Interviewer: The starting design is an antibody Fv against toluene monooxygenase from Pseudomonadota, possibly just one domain of it.

Target: MDNFPLACCVQGDYGYKIIMVSETDTIAEVVKKALAGVVGYLVAPFPENTIFHARIHGSDDLLPNDVTVKDANLLKMEAIDISMGA

Starting design: VH: QVQLVQSGAEVKKPGASVKVSCKASGYTFTDSIINWVRQATGQGLEWMGWMIIGDGDPGYAQKFQGRVTMTRNTSISTAYMELSSLRSEDTAVYYCARIKLEGGLYDLFKMNVWGQGTTVTVSS VL: QSVLTQPPSVSAAPGQKVTISCSGSSSNIGGDYVYWYQQLPGTAPKLLIYSNSNRPSGIPDRFSGSKSGTSATLGITGLQTGDEADYYCGTLDLRGSIYLVFGGGTKLTVL

Modelled complex:
């Protein structure tokens, strides 16, 4: 089921952790999975209703939250930066 | 007791293949990633690739693409690394090392359990 | 040519302290955690420091790690003859797909 590895870094952390997601997960679901693994453990909790964005590391372009991992053409073990939005 | 036990030393001729095994015990094998790392005599450590044990997906370092195959057999808690088209430069000690699933995450460089190493000698 | 640069050797007397440097770039040390491994002669590497500065259980606090910019440092105080080993730094390379890189290693001699 969750068999697609991504290397995610959440804002406030100092490096990348590997999370397992599904090719059918939307980027919003990827972000939710990444936050669940690090917030309150490796980074401080964020304010309620904080909006997060994701991008491929080194890219200026945000990944649309409503596209799937498959449709975004992400590679296994791709480095994904997750940061607070507005 | 968490342990990785590797297969014994191998002597091979150039052009042959070698398959090294890595048997895990003392933990849930499917909740891990196995990295393979080699070290030529008097040289540093060189990462070869990883195997995500739960789903059986490998990832290979670019240098070894096309020559390396990493597999596992979960029923006997064993990971394998096969290197083909051997050359004298492949003479090295080959290690397996475990990454544990912690809090739903893997830390791909946190290799806290290592096998004892398998010496592979490639000579004519 | 190692992506991560370490001095080839360092030495100090028992009881003294030593530091081992690891220099990289923004695509590796500058963007990710740094790890250190100790390799005693004839043995497999052993994880010494993870995530820049954390010690696994069983590693005494005389071993310490730090990172600044694109460089990292392993510190060892109260040197013992049993600390004679090769020391490797490691991190992820973030250019394209993830790739693990090690430094070239530093041989510590305790005189």
């Amino acid at each position: 089921m969750d068999n697609f590895p991504l290397a995610c870094c959440v804002q406030g952390d100092y490096g990348y952790k590997i999370i397992m997601v599904s090719e059918t997960d939307t980027i919003a679901e990827v972000v939710k999975k990444a936050l669940a693994g690090v917030v309150g453990y490796l980074v401080a909790p964020f304010p309620e209703n904080t909006i997060f964005h994701a991008r491929i590391h080194g890219s200026d372009d945000l990944l649309p939250n409503d596209v799937t991992v498959k449709d975004a053409n992400l590679l296994k073990m791709e480095a994904i930066d997750i940061s607070m939005g507005a | 007791q968490v342990q990785l036990v590797q297969s014994g030393a191998e002597v091979k001729k150039p052009g042959a293949s070698v398959k090294v095994s890595c048997k895990a015990s003392g933990y849930t094998f499917t909740d891990s990633i196995i990295n393979w790392v080699r070290q030529a005599t008097g040289q540093g450590l060189e990462w070869m690739g990883w195997m995500i044990i739960g789903d059986g997906d490998p990832g290979y370092a670019q240098k070894f693409q096309g020559r390396v195959t990493m597999t596992r057999n979960t029923s006997i808690s064993t990971a394998y690394m096969e290197l083909s088209s051997l050359r004298s430069e492949d003479t090295a000690v080959y290690y397996c090392a475990r990454i544990k699933l912690e809090g739903g995450l893997y830390d791909l460089f946190k290799m806290n359990v290592w096998g004892q190493g398998t010496t592979v000698t490639v000579s004519s | 040519q190692s992506v991560l640069t370490q001095p080839p050797s360092v030495s100090a007397a028992p009881g003294q302290k030593v530091t081992i440097s690891c220099s990289g770039s923004s695509s590796n040390i500058g963007g990710d955690y740094v790890y250190w491994y100790q390799q005693l002669p004839g043995t497999a590497p052993k994880l010494l420091i993870y995530s820049n500065s954390n010690r696994p259980s069983g590693i005494p606090d005389r071993f310490s790690g730090s990172k600044s910019g694109t460089s990292a440092t392993l510190g060892i105080t109260g040197l013992q003859t049993g600390d004679e080993a090769d020391y490797y730094c490691g991190t992820l390379d973030l250019r394209g797909s993830i790739y693990l890189v090690f430094g070239g290693g530093t041989k510590l001699t305790v005189l």

How does it sit?

Designer: Every structure and outcome here is computed, not measured, and numbering runs sequentially along each chain. CDR-H3 lies against the target strand spanning Lys17 to Met20. Around CDR-H2, VH meets target Asn3, Pro5, Lys76 and Met77, while VL covers the target loop from Asp13 to Tyr16. Each edit is judged against the parent, meaning the best design so far.

Interviewer: How does VH Tyr106→Arg compare with the parent?

Designer: It probably underperforms. This CDR-H3 tyrosine makes a backbone-to-backbone hydrogen bond with target Ile18 and rests against Ile18 and Met20. Arginine keeps the Ile18 interactions but loses Met20, and new contacts elsewhere in VH do not compensate. A charged side chain may suit this nonpolar patch poorly.

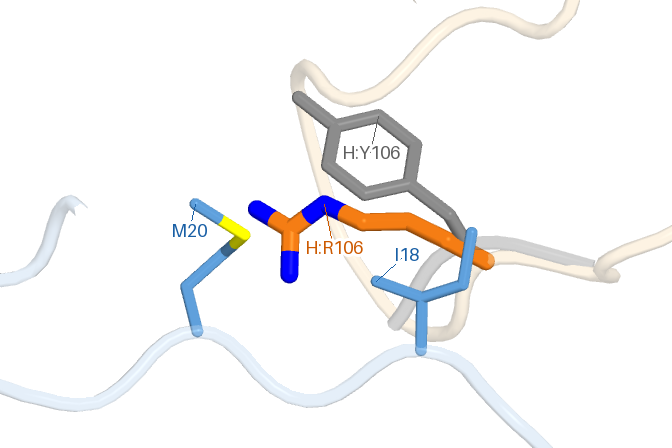
VH Tyr106→Arg, with the old side chain gray, the new one orange, and target Ile18 and Met20 blue. Each close-up shows one of several predicted models, with close polar atoms joined by dashes; the description keeps to bonds found in a majority of the models.

Interviewer: What does VL Leu94→Arg do to recognition?

Designer: Recognition is predicted to suffer. Leucine in CDR-L3 touches target Tyr16, and arginine reaches His57 and Ala79 as well. However, VL Asp32 loses its hydrogen bond to the backbone of target Tyr16, which may cost more than the longer reach gains.

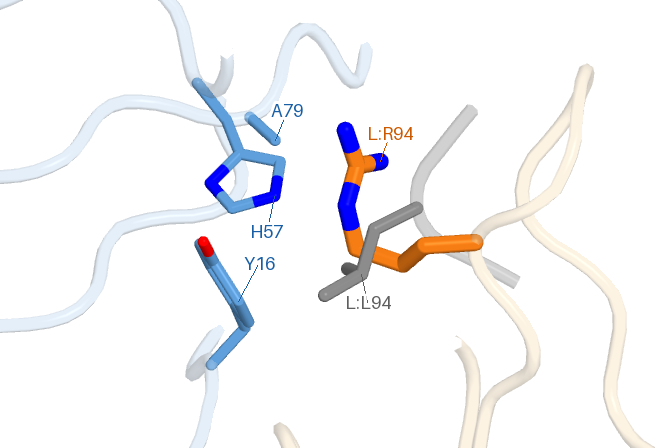
VL Leu94→Arg beside target Tyr16, His57 and Ala79.

Interviewer: Verdict on VH Tyr106→Lys?

Designer: Detrimental, by prediction. Like arginine, lysine holds the backbone bond and contact with target Ile18 but gives up Met20. VH Ile33, Ile52 and Leu101 pick up contacts, yet a flexible, charged chain seems a poor substitute for the ring.

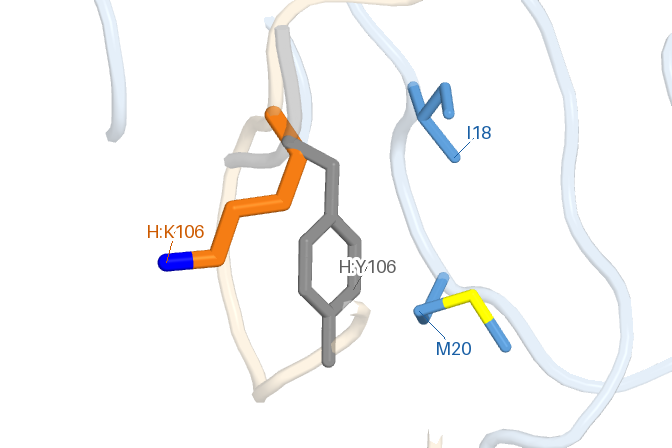
VH Tyr106→Lys beside target Ile18 and Met20.

Interviewer: How does VL Ser97→Asn fare against the parent?

Designer: It probably matches it. Neither residue makes a lasting contact with the target from this CDR-L3 position, so there is apparently little to gain or lose. A tie leaves the parent unchanged.

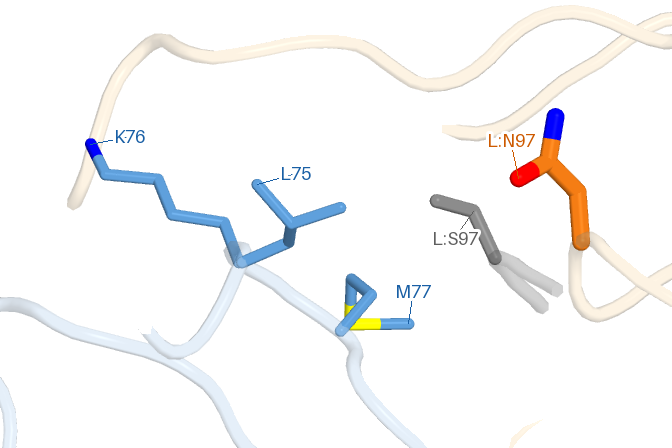
VL Ser97→Asn with target Leu75, Lys76 and Met77.

Interviewer: Can you help me understand the effect of VH Tyr106→Phe?

Designer: Predicted recognition looks essentially the same. Phenylalanine preserves the backbone bond to target Ile18 and still lies against Ile18 and Met20. That suggests the ring does the work and the hydroxyl is dispensable.

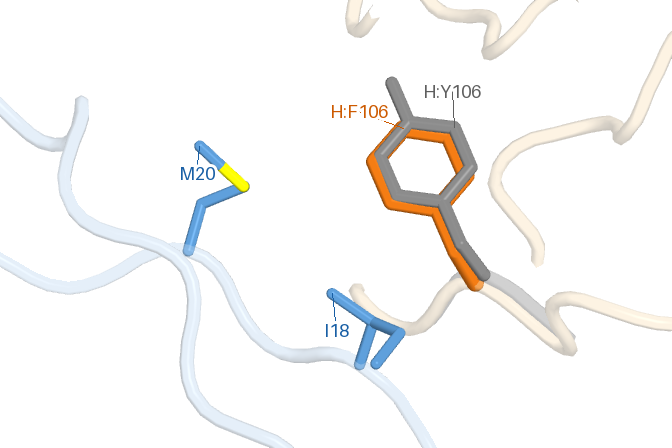
VH Tyr106→Phe beside target Ile18 and Met20.

Interviewer: Your verdict on VH Leu105→Ile?

Designer: Neutral in the predictions. Either side chain nestles against target Lys17, Ile19 and Gly37. They share size and hydrophobicity, and this CDR-H3 site seems to tolerate the shifted branch.

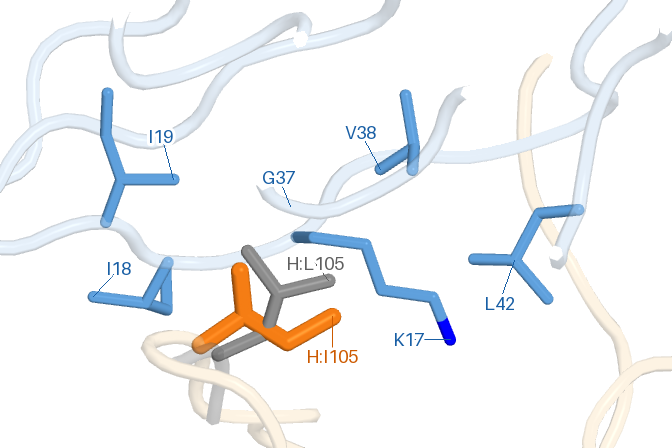
VH Leu105→Ile among target residues including Lys17, Ile19 and Gly37.

Interviewer: Evaluate VH Leu108→Ile against the parent.

Designer: The two probably perform alike. Leucine in CDR-H3 leans on target Met77, whereas isoleucine meets Ile18 instead. Exchanging one nonpolar partner for another looks like an even trade.

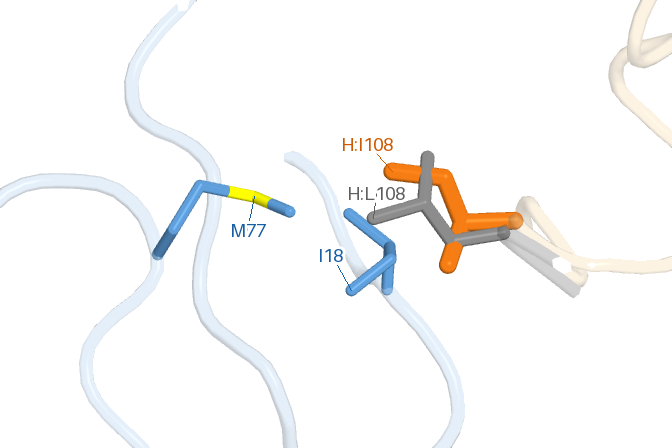
VH Leu108→Ile with target Ile18 and Met77.

Interviewer: How does VH Asp57→Leu affect recognition?

Designer: It is expected to stay about the same. This CDR-H2 aspartate forms a salt bridge with target Lys76. Leucine cannot, but it settles against target Pro5 and Lys76, and that packing may offset the lost charge pair.

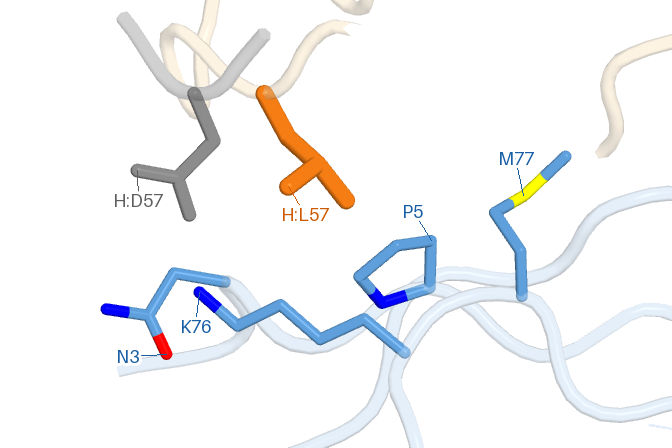
VH Asp57→Leu with target Asn3, Pro5, Lys76 and Met77.

Interviewer: Verdict on VH Asp57→Gln?

Designer: Predicted to be neutral. The salt bridge goes, and glutamine only grazes target Lys76. Since little replaces it here, the simpler reading of both edits is that the bridge contributes little overall, as is common for charge pairs exposed to water.

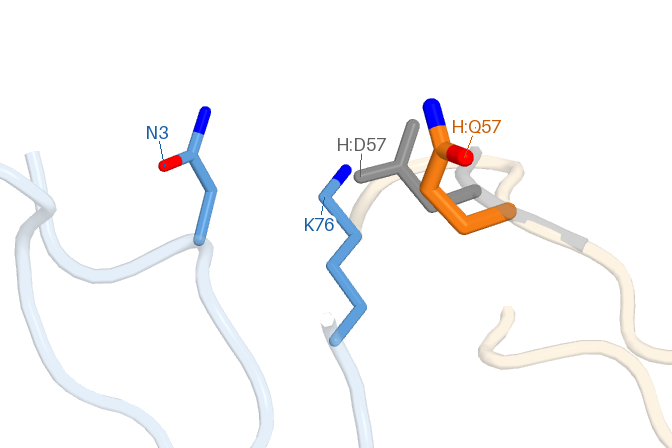
VH Asp57→Gln with target Asn3 and Lys76.

Interviewer: How does the design with VH Leu108→Arg compare?

Designer: It probably underperforms the parent by a wide margin. Arginine leaves target Met77 for Ile18, which VH Trp50 now also touches. Isoleucine makes the same switch harmlessly, so the partners alone do not explain the drop. I suspect the cost is fitting a long, charged side chain into nonpolar surroundings.

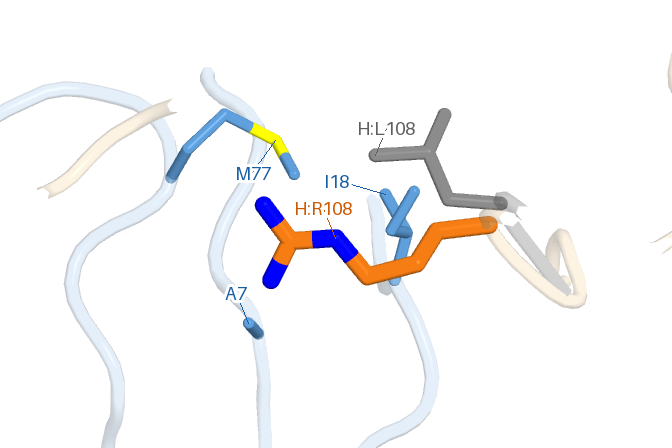
VH Leu108→Arg with target Ala7, Ile18 and Met77.

Interviewer: I wonder what VH Tyr106→Leu does to recognition.

Designer: Predicted recognition suffers badly. Leucine retains the backbone bond and contact with target Ile18 but misses Met20. VH Leu105 gains target Val38, while VH Asp107 loses its packing against Lys17. Hydrophobicity alone seems insufficient, though the contacts do not explain why the loss is so large.

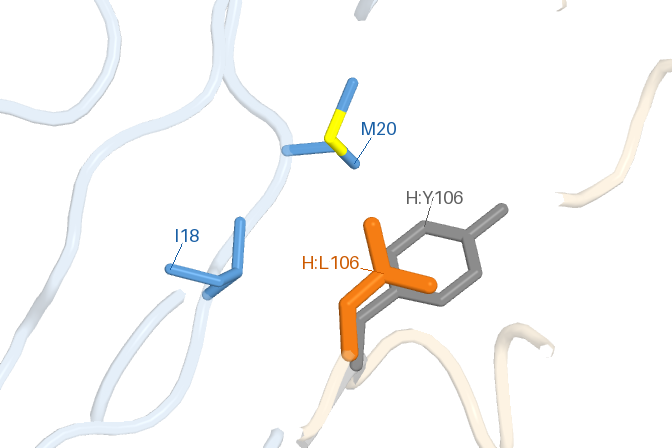
VH Tyr106→Leu beside target Ile18 and Met20.

Interviewer: And the verdict on VL Pro56→Ala?

Designer: Neutral, as modelled. This CDR-L2 position stays clear of the target with either residue. VH Asp107 again loses its packing against target Lys17 while keeping the salt bridge, so that packing appears to matter little.

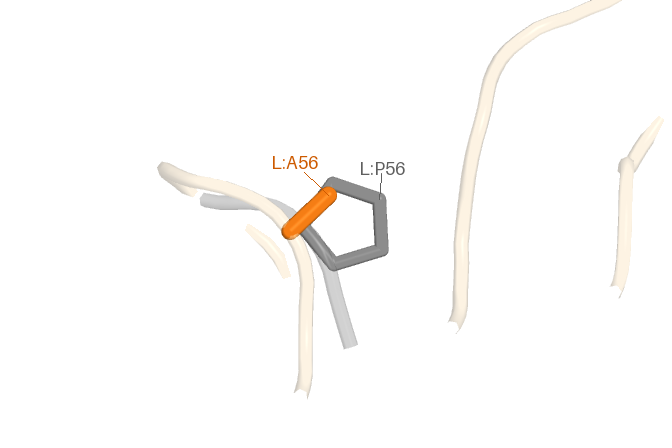
VL Pro56→Ala, with no target residue near enough to draw.

Interviewer: How does VH Tyr106→Asp stand against the parent?

Designer: It probably falls short. The backbone bond to target Ile18 survives, but packing against both Ile18 and Met20 disappears. VH Leu101, Leu105 and Leu108 gain contacts without rescuing the design. A short carboxylate presumably cannot cover the surface a ring covers.

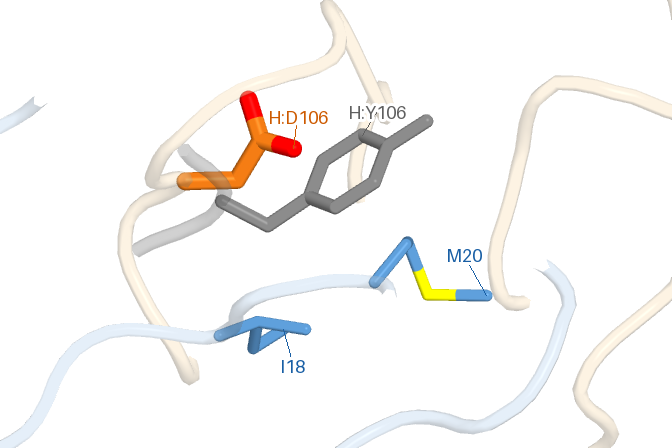
VH Tyr106→Asp beside target Ile18 and Met20.

Interviewer: What happens to recognition with VH Tyr106→Thr?

Designer: It is predicted to weaken. Threonine keeps the interactions with target Ile18 and loses Met20. VH Ile33, Asp55 and Leu101 add contacts, and VH Asp107 sits less snugly against target Lys17. Every nonaromatic replacement loses Met20 despite an intact backbone bond, which points to the ring's reach and shape.

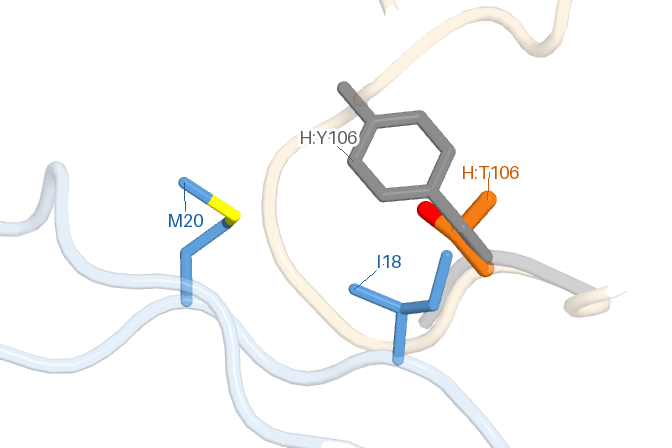
VH Tyr106→Thr beside target Ile18 and Met20.

Interviewer: Verdict on VH Asp55→Thr?

Designer: Beneficial in the predictions, and this design becomes the parent. Both residues touch target Asn3 from CDR-H2, so the contacts do not explain the gain. Possibly a neutral side chain is easier to withdraw from water than a carboxylate with no salt bridge to the target.

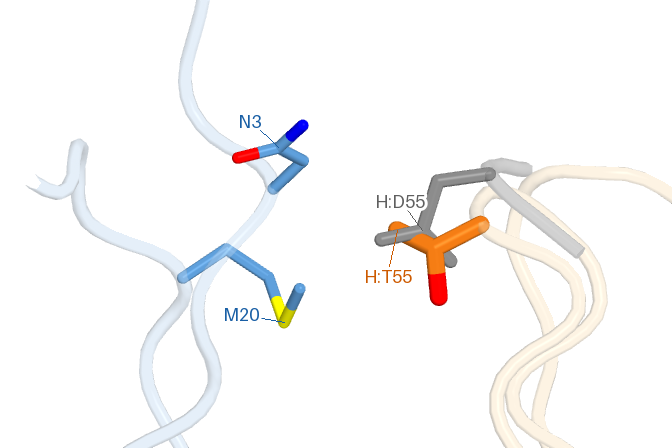
VH Asp55→Thr with target Asn3 and Met20.

Interviewer: Evaluate VH Asp107→Ile against that parent.

Designer: It probably underperforms, so aspartate stays. Isoleucine still lies against target Lys17 but cannot form aspartate's salt bridge. This CDR-H3 charge pair seems more valuable than the one at VH Asp57, although isoleucine's bulk could also contribute.

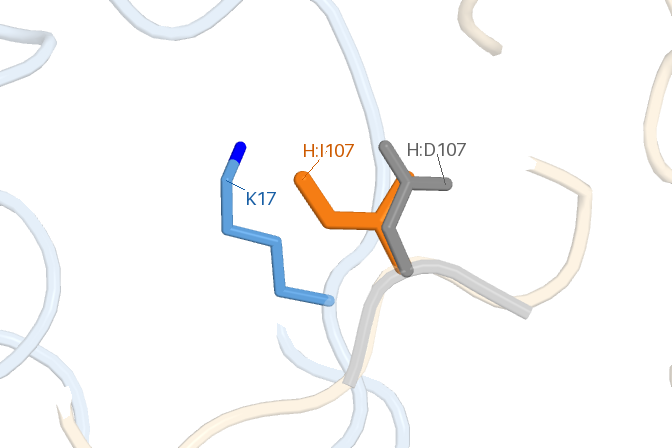
VH Asp107→Ile beside target Lys17.

Interviewer: Help me understand the effect of VL Gly31→Val.

Designer: Recognition is predicted to improve, and the edit joins VH Thr55 in the parent. Glycine in CDR-L1 only brushes target Tyr14, Gly15 and Tyr16, and valine adds just a faint touch of His57. Nearby, though, VL Tyr33 gains packing against target Asp13, and VL Leu94 against Ala79. Valine restricts the backbone more than glycine, so it may help by settling its neighbours.

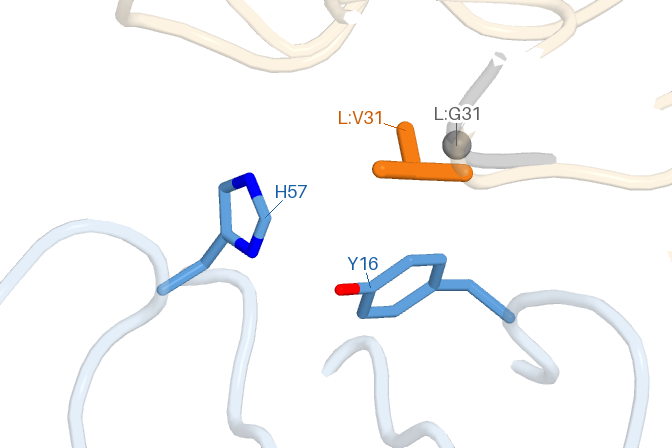
VL Gly31→Val with target Tyr16 and His57.

Interviewer: Verdict on VL Tyr33→Asn?

Designer: Neutral by prediction, so the parent stands. Tyrosine hydrogen-bonds to target Asp13, pairs backbones with Tyr14, and lies across those residues, Gly15 and Lys17. Asparagine merely skims them. The salt bridge from VH Asp107 to target Lys17 also goes, as does the contact of VL Leu94 with target Ala79. The contacts do not explain the tie, and it cautions against calling that bridge essential.

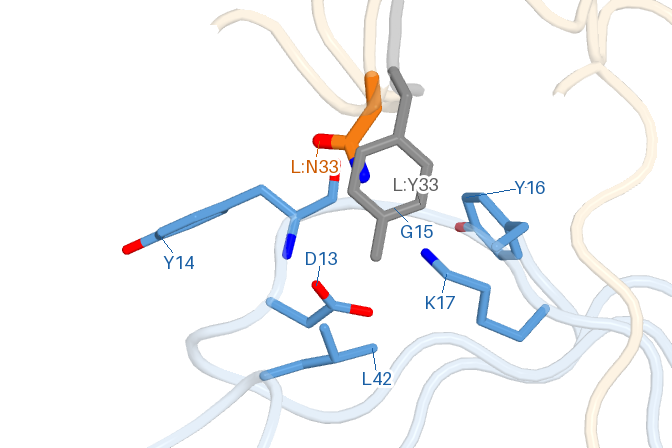
VL Tyr33→Asn with target Asp13 through Lys17 and Leu42.

Interviewer: Which design comes out best overall?

Designer: The one carrying VH Asp55→Thr and VL Gly31→Val. It is predicted to be far better than the start, with a confidently modelled interface.

Final design: VH: QVQLVQSGAEVKKPGASVKVSCKASGYTFTDSIINWVRQATGQGLEWMGWMIIGTGDPGYAQKFQGRVTMTRNTSISTAYMELSSLRSEDTAVYYCARIKLEGGLYDLFKMNVWGQGTTVTVSS VL: QSVLTQPPSVSAAPGQKVTISCSGSSSNIGVDYVYWYQQLPGTAPKLLIYSNSNRPSGIPDRFSGSKSGTSATLGITGLQTGDEADYYCGTLDLRGSIYLVFGGGTKLTVL

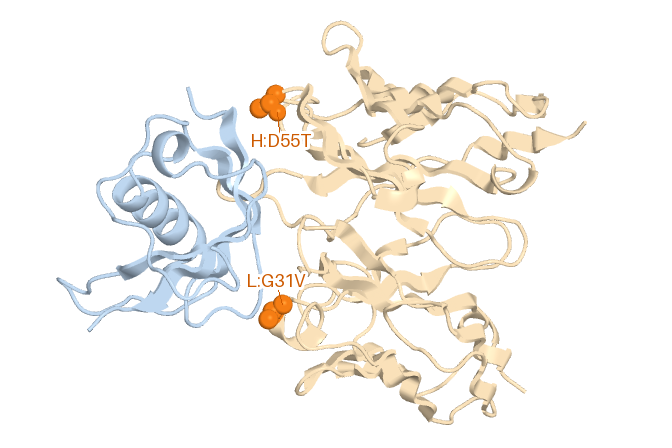
The whole final complex, with the target pale blue, the binder pale orange, and the side chains changed from the start as orange spheres.

Interviewer: What does this target want from a binder?

Designer: The predictions favor a CDR-H3 that bonds to the backbone of target Ile18 and lays an aromatic ring, tyrosine or phenylalanine at VH 106, over target Ile18 and Met20. Beside it, leucine or isoleucine serves at VH 105 and VH 108, and aspartate is preferred to isoleucine at VH 107, opposite target Lys17.

Around that core, they favor threonine over aspartate at VH 55, valine over glycine at VL 31, and leucine at VL 94 against target Tyr16. VH 57, VL 33, VL 56 and VL 97 tolerate the replacements tried. They argue against arginine at VL 94 or VH 108 and against losing the ring at VH 106, with the steepest predicted penalties for arginine at VH 108 and leucine at VH 106.